Scientist: The target is the putative acetyltransferase SA2342 from Bacillota, possibly just one domain of it: MNVLKRIKKQIVLGLVNSVFQGTHAFGIKRTLLNCCEGIQIGMGTKIVTPIHVPGVSSLEIGENCWIGRDFSLEGNGKVHIGSNCDLAPAIVCVTGSHEIGDYNRRAGEGYNSGIGIGDGSWLGTRTIILPGIDIGKAVVIGAGSVVTKNLAEGSVYVGNPAKLMRKL

The starting binder is a 119-residue nanobody: QVKLQESGGGLVQPGESLTLSCAVSVRDISGYRLGWYRQAPGKQREMVASIFTGGITEYLDSVKGRFTVSRDNTKNTVKLQMNSLKPEDTAIYYCNAKDTADGYRRHYWGQGTQVTVSS

The predicted pose of the binder on its target:
Amino acid sequence: MNVLKRIKKQIVLGLVNSVFQGTHAFGIKRTLLNCCEGIQIGMGTKIVTPIHVPGVSSLEIGENCWIGRDFSLEGNGKVHIGSNCDLAPAIVCVTGSHEIGDYNRRAGEGYNSGIGIGDGSWLGTRTIILPGIDIGKAVVIGAGSVVTKNLAEGSVYVGNPAKLMRKL
Amino acid sequence: QVKLQESGGGLVQPGESLTLSCAVSVRDISGYRLGWYRQAPGKQREMVASIFTGGITEYLDSVKGRFTVSRDNTKNTVKLQMNSLKPEDTAIYYCNAKDTADGYRRHYWGQGTQVTVSS
């Protein structure tokens, strides 16, 4: 991403997170965000700002989603959200991590790993998703969960670490 | 022990198509993120296409619209359909499987298959 594209992304994020902050102006915000390289938001998707999508990271969201306030993409990886998803406030997608280093510095070599959320999924508030996690279609995740492993489609998961509560 | 075996590489003309296939020797492929990487001479290995356990796909920008990745969990295979091939697609293509159950630290690689696109 060149300097001009980075500056444009910063300006757009500044606008949607200030002037257009909140539960309104969904069409304008979608249009503005879609002007950013690495951001693609499908028709009908509504984003409650603020939203955090830093640097060279990429965010793709399908159609007809609800993205609650304070969605955060951390790191420089890619996040794919399918269509018809409902994300409650304060969802964190962690795409960056470190190898475990030696005794002198536990945060070793850094890396990024993408996250996928399948169509029709419903994520409760303050869910944290770790790097490299795939969430299947039509998954329900309880509030405050920490997702440390892939989640099978059509199921309810809760807790830290998130564990299967039941199949639907 | 996970073994990956690629097939389908070869020499083609610009604009032609190839289908790469990768057989993955595991009991249940459904818990793996699968993908294709490539390495051209003098360059770093780069992700070309990735397919998540839930079916969501990722593509390198330069191959979007031309390449399609798919998986068949009943046959333990992942395929890469490569259309409208260009000389810059010339590389060794590697199948990759990432087991997300152990914190996504284990990557399994095939031996690679050569794809050459020439005039």

How does it sit?

Colleague: It has no reliably predicted position on the target. Every structure and verdict on binding here comes from computation, not experiment. Residues are numbered straight along each chain, without an antibody scheme.

Scientist: What about mutating the binder's glycine 54 to aspartate, in CDR2?

Colleague: Gly54 has no contacts we can assign. The mutant scores below the start and is equally unsettled, so there is no structural explanation to offer.

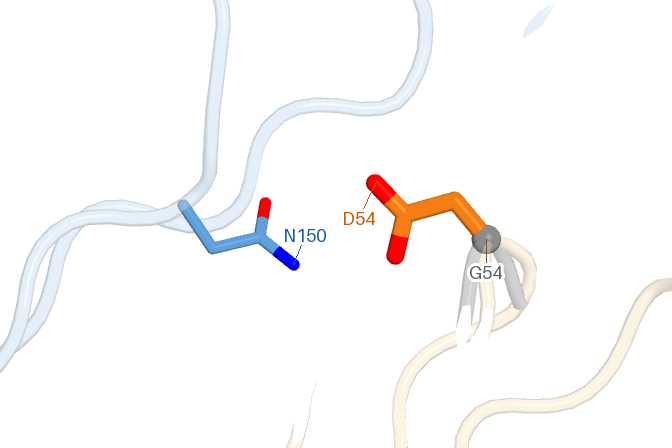
Glycine 54 to aspartate near target Asn150, with the old side chain gray, the new one orange and target residues blue. Dashes in these pictures mark polar contacts in a single prediction; a bond that most other predictions lack is treated as absent in the text.

Scientist: And arginine 33 to glutamine in CDR1, with phenylalanine 52 to arginine in CDR2?

Colleague: Neither original residue has a known partner yet. The pair is predicted to impair binding. The nanobody remains unplaced, and the two effects can't be separated.

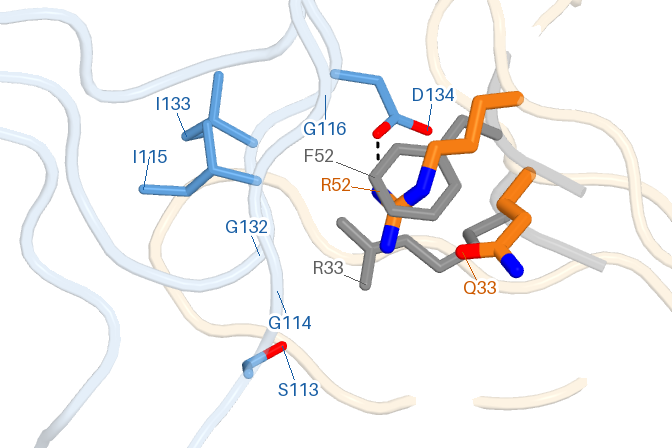
Arginine 33 to glutamine and phenylalanine 52 to arginine, with target Gly114, Gly116 and Asp134.

Scientist: What about glycine 54 to asparagine?

Colleague: Starting again from the unplaced glycine, this mutant scores far above the original and becomes the current lead. A pose emerges, with Asn54 hydrogen bonding to the target backbone at Gly116 and Ile135. Its amide can both donate and accept hydrogen bonds, while aspartate's similarly sized carboxylate only accepts, which may explain the difference.

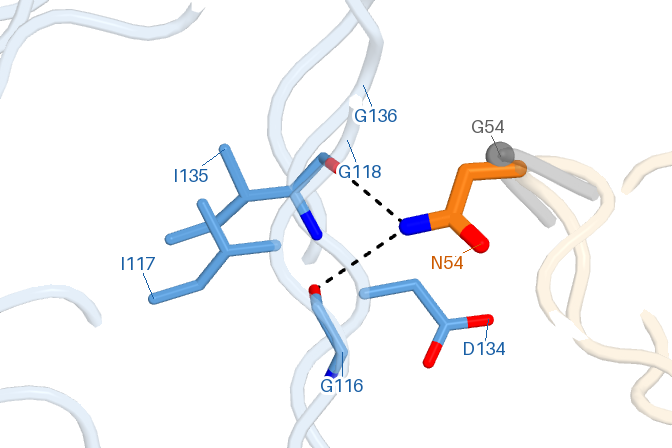
Glycine 54 to asparagine, with target Gly116 and Ile135.

Scientist: Suppose we take asparagine 54 to histidine.

Colleague: That replaces the amide bonded to those two backbone sites, and the result falls far below the current lead. The pose shifts, and His54 rests against target His80 and Gly116. Binder Thr100 gains contact with target Asp134, but binder Arg33 loses its bond to Gly114 and its packing on Gly132 and Asp134. The ring probably can't reproduce the amide's geometry.

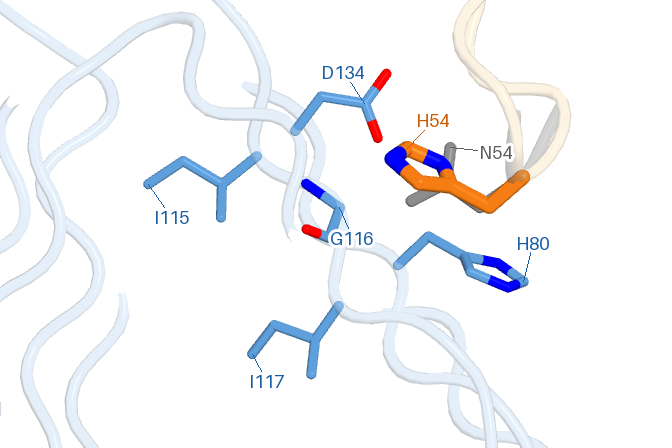
Asparagine 54 to histidine, with target His80 and Gly116.

Scientist: In CDR3, what does glycine 103 to tyrosine do?

Colleague: Gly103 only grazes target Pro131. With tyrosine, predicted binding is impaired, even though the ring packs against target Ile100 and binder Lys98 gains a hydrogen bond to target Ser113. The contacts don't explain the drop, but the loop may need glycine's flexibility.

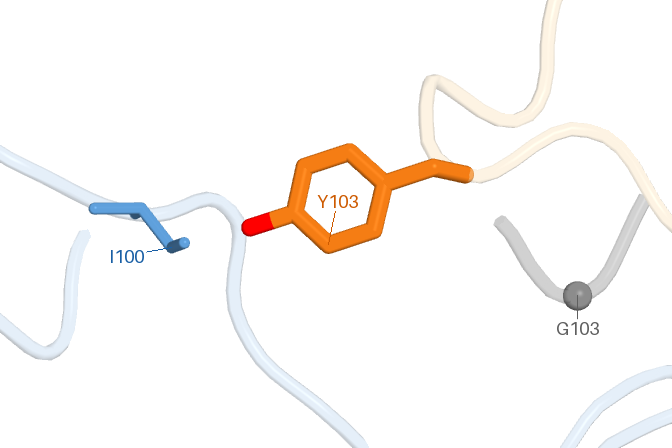
Glycine 103 to tyrosine, with target Ile100.

Scientist: And tyrosine 104 to serine?

Colleague: Tyr104 has no lasting contact with the target in the current lead. The mutant scores about level, so tyrosine stays. Serine finds no partner either, although the Lys98 bond to target Ser113 appears again. The ring seems dispensable in this setting.

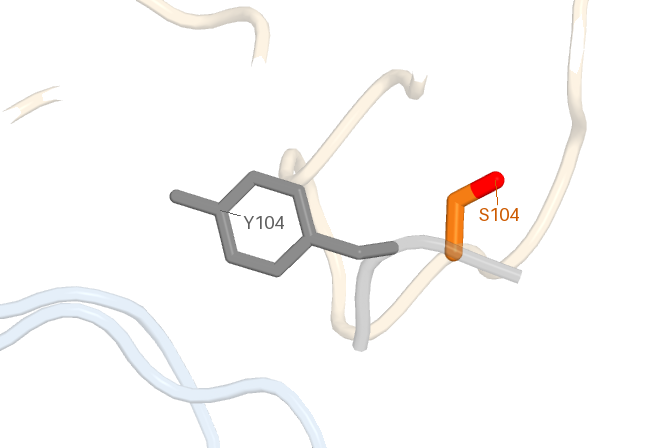
Tyrosine 104 to serine, with no target residue close enough to draw.

Scientist: What about arginine 33 to lysine together with threonine 53 to asparagine?

Colleague: Arg33 forms a salt bridge with target Asp134, bonds to the Gly114 backbone and lies against Gly132. Thr53 packs on that same aspartate and hydrogen bonds to it through both backbone and side chain. The double mutation is predicted to impair binding severely, leaving no dependable pose. Lysine keeps the charge but lacks arginine's spread of hydrogen bond donors, and asparagine lacks threonine's compact branch. Either could be responsible.

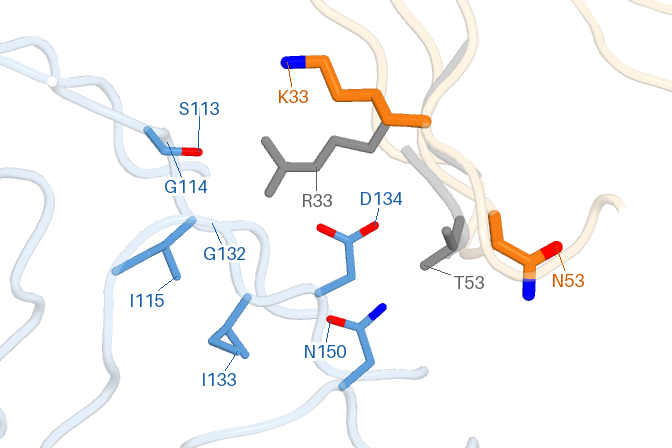
Arginine 33 to lysine and threonine 53 to asparagine, with target Gly114, Gly132 and Asp134.

Scientist: And threonine 53 to glutamate with asparagine 54 to glutamate?

Colleague: These residues hold target Asp134 and the backbone of Gly116 and Ile135, respectively. The mutant lands far below the current lead, with no settled placement. Two carboxylates near Asp134 plausibly repel it, and neither can donate a hydrogen bond, though we can't apportion the loss.

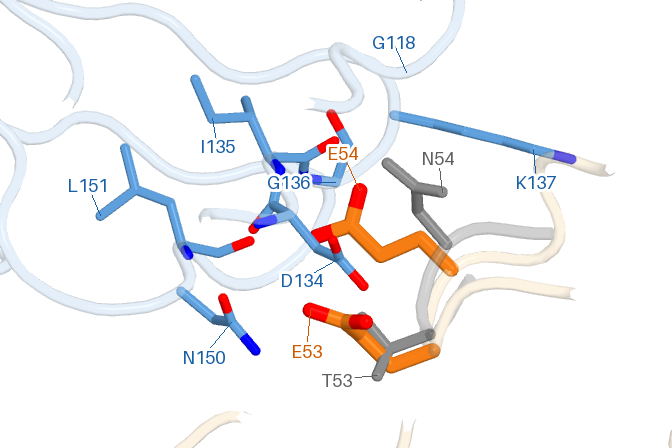
Threonine 53 and asparagine 54 each to glutamate, with target Asp134 and Ile135.

Scientist: How does phenylalanine 52 to isoleucine fare?

Colleague: Phe52 lies across target His80, Gly116 and Asp134. Isoleucine is predicted to impair binding greatly, and the pose becomes uncertain. Being hydrophobic is apparently insufficient. A flat ring probably covers the surface over a glycine better than a branched chain does.

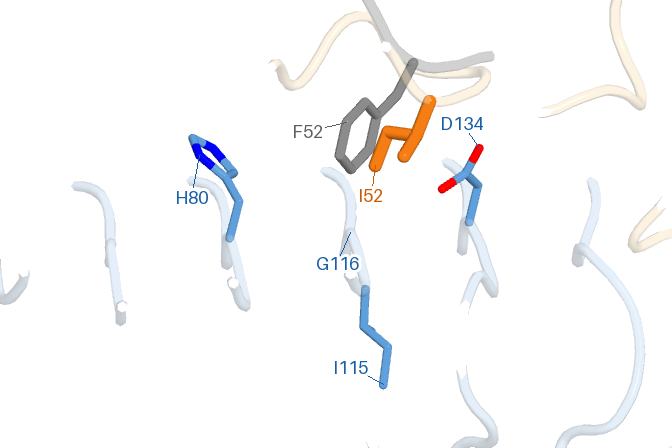
Phenylalanine 52 to isoleucine, with target His80, Gly116 and Asp134.

Scientist: What about asparagine 54 to tyrosine?

Colleague: Again the backbone bonds to target Gly116 and Ile135 are at stake. This one scores far below the current lead and has no trustworthy pose. As with histidine, a ring seems ill suited to a spot that fits a short amide.

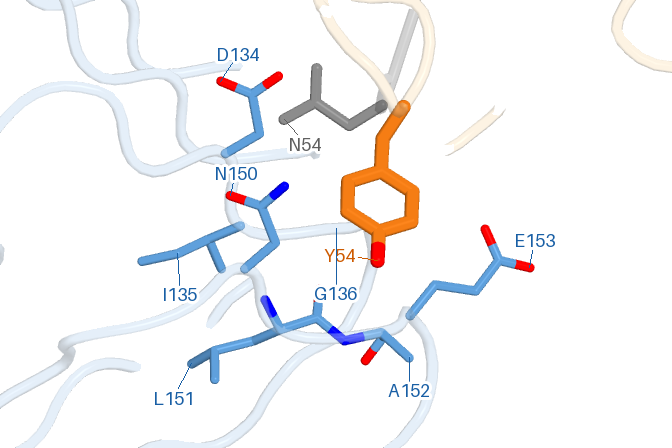
Asparagine 54 to tyrosine, with target Asp134, Ile135 and Gly136.

Scientist: And arginine 105 to valine, in CDR3?

Colleague: Arg105 makes a salt bridge with target Glu99 and packs against Tyr111. Valine is predicted to improve binding, and this becomes the current lead. The bridge goes, but the Tyr111 contact stays. Binder Gly31, Asn54 and Lys98 gain contacts with target Asn150, Gly118 and Ser113, respectively, while Arg33 stops packing on Gly132. Exposed salt bridges often contribute little, and a compact side chain may let the loops settle better.

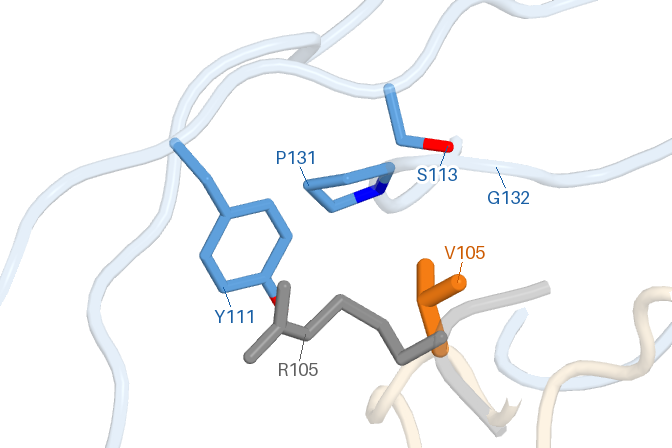
Arginine 105 to valine, with target Tyr111 and Ser113.

Scientist: What happens with aspartate 102 to isoleucine?

Colleague: Asp102 just brushes target Thr148 and Lys149. The mutant scores below the current lead. Ile102 takes over a backbone hydrogen bond to Thr148 that binder Gly103 had been making, and Lys98 loses target Ser113. The loop seems to rearrange without finding useful packing for the isoleucine.

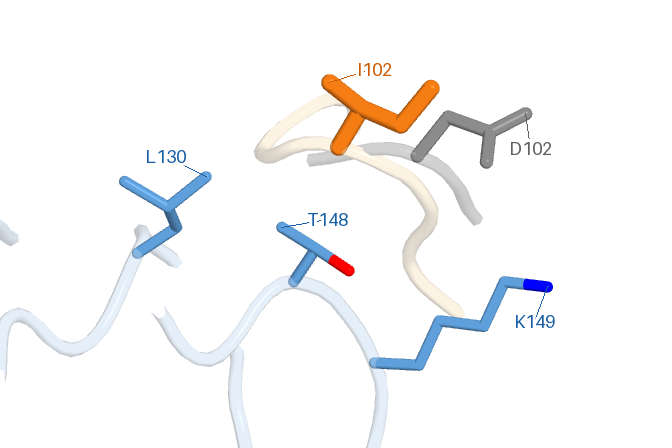
Aspartate 102 to isoleucine, with target Thr148 and Lys149.

Scientist: And phenylalanine 52 to leucine plus asparagine 54 to serine?

Colleague: Phe52 covers target His80, Gly116 and Asp134, while Asn54 adds packing on Gly118 and Gly136 to its two backbone bonds. Together the mutations are predicted to impair binding sharply. Leucine keeps only Asp134 and serine only Gly136. Binder Arg33 also loses a bond to the target's Gly132 backbone, and Ile56 leaves Gly116. Both replacements may be too small, but neither is tested alone.

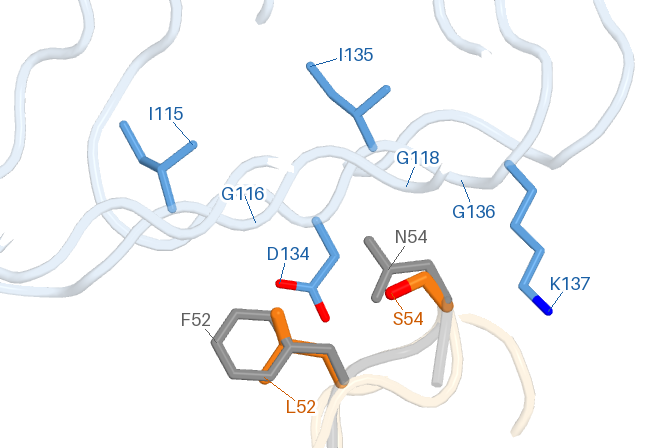
Phenylalanine 52 to leucine and asparagine 54 to serine, with target Gly116, Asp134 and Gly136.

Scientist: What about glycine 103 to arginine?

Colleague: In the current lead, Gly103 bonds backbone to backbone with target Thr148. Arginine scores far below it, and only skims target Tyr111 and Pro131. Contacts reshuffle: binder Glu58 gains a salt bridge to target Lys78, for instance, while Gly31 loses Asn150 and Thr100 trades its bond to Gly132 for one to Asn150. Taken with the tyrosine result, this suggests the loop accommodates bulk poorly here.

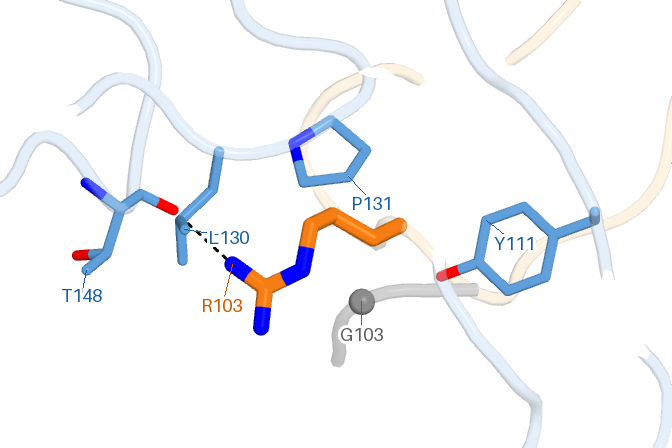
Glycine 103 to arginine, with target Tyr111, Pro131 and Thr148.

Scientist: And the binder's aspartate 99 to glutamate?

Colleague: Asp99 has no persistent partner on the target. Predicted binding is essentially unchanged, so aspartate stays. Glutamate makes no steady contact either, although binder Thr100 picks up a bond to the target's Pro131 backbone. Extra length probably matters little away from the contact surface.

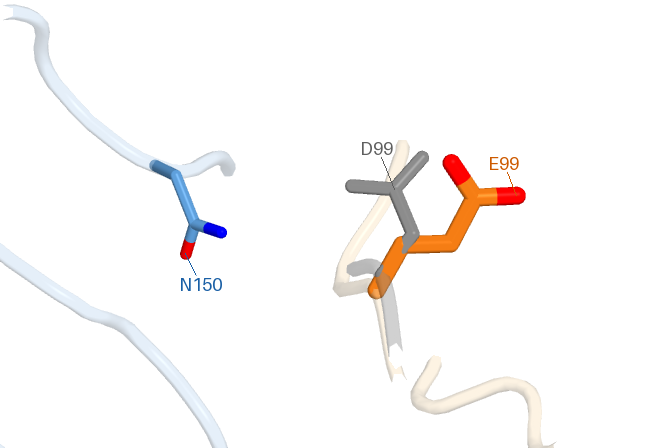
Aspartate 99 to glutamate, with target Asn150.

Scientist: How about glutamate 58 to leucine, in CDR2?

Colleague: Glu58 packs against target His80 and hydrogen bonds to it. The mutant comes out far below the current lead. Leucine rests on target Lys78 instead. Some contacts appear, including a backbone bond from binder Tyr59 to Lys78, but Phe52 loses His80, Arg33 stops packing on Asp134, and Gly31 loses Asn150. The polar link to His80 likely helps align the whole interface.

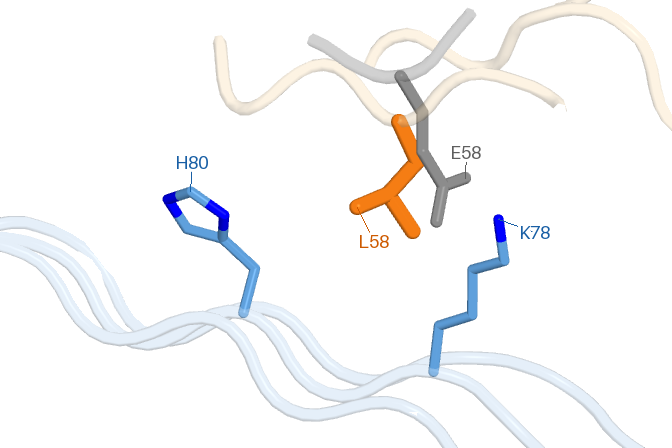
Glutamate 58 to leucine, with target Lys78 and His80.

Scientist: And threonine 100 to valine with alanine 101 to aspartate?

Colleague: Binder Thr100 bonds to the target's Gly132 backbone and packs on Ile133, while Ala101 hardly reaches Thr148. This pair scores above the current lead and replaces it. Val100 packs on both Gly132 and Ile133, and Asp101 makes only glancing contact with Thr148 and Lys149. Valine keeps threonine's shape while offering a more hydrophobic surface, and aspartate may complement the lysine's charge, but neither can be credited separately.

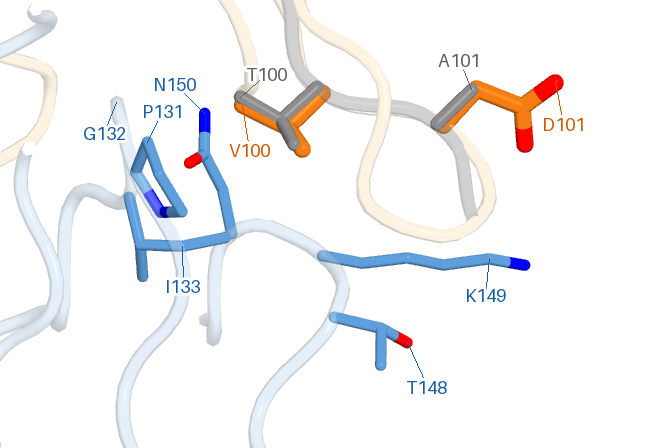
Threonine 100 to valine and alanine 101 to aspartate, with target Gly132, Ile133, Thr148 and Lys149.

Scientist: Which design is best overall?

Colleague: That last mutant, which carries glycine 54 to asparagine, threonine 100 to valine, alanine 101 to aspartate and arginine 105 to valine. It scores far above the start and has a confidently predicted interface. Its sequence is: QVKLQESGGGLVQPGESLTLSCAVSVRDISGYRLGWYRQAPGKQREMVASIFTNGITEYLDSVKGRFTVSRDNTKNTVKLQMNSLKPEDTAIYYCNAKDVDDGYVRHYWGQGTQVTVSS

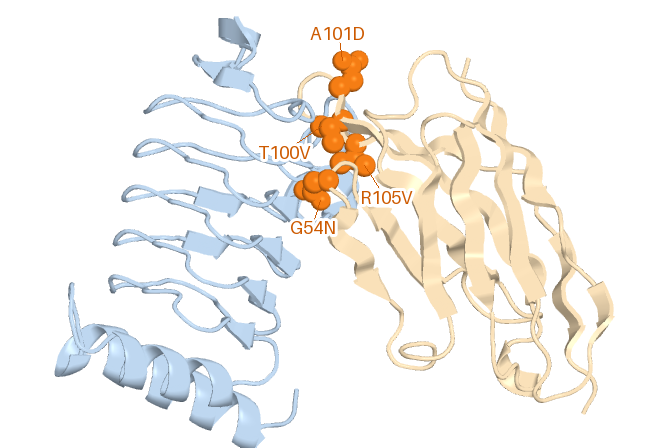
The final complex, with the target pale blue, the binder pale orange and the side chains that differ from the start as orange spheres.

Scientist: So what does this target want from a binder?

Colleague: The predictions favor a precise fit to its exposed backbone and to Asp134 and His80. The clearest preference is at binder position 54, for a short amide that bonds to target Gly116 and Ile135. Next come a flat aromatic ring at 52 and a hydrogen bond acceptor at 58, both meeting His80. Arg33 and Thr53 hold Asp134, though they are only tested in double mutants.

In CDR3, the predictions favor glycine at 103 against target Thr148, a compact hydrophobe at 105 against Tyr111, and the Val100 and Asp101 pair, with the valine on Ile133. Binder positions 99 and 104 tolerate the one swap tried at each, although Tyr104 packs on target Ile100 in the final model.

They disfavor rings or acids at 54, branched aliphatic chains at 52, leucine at 58, isoleucine at 102 and bulk at 103. A new contact is no gain in itself if it displaces the ones that position the loops.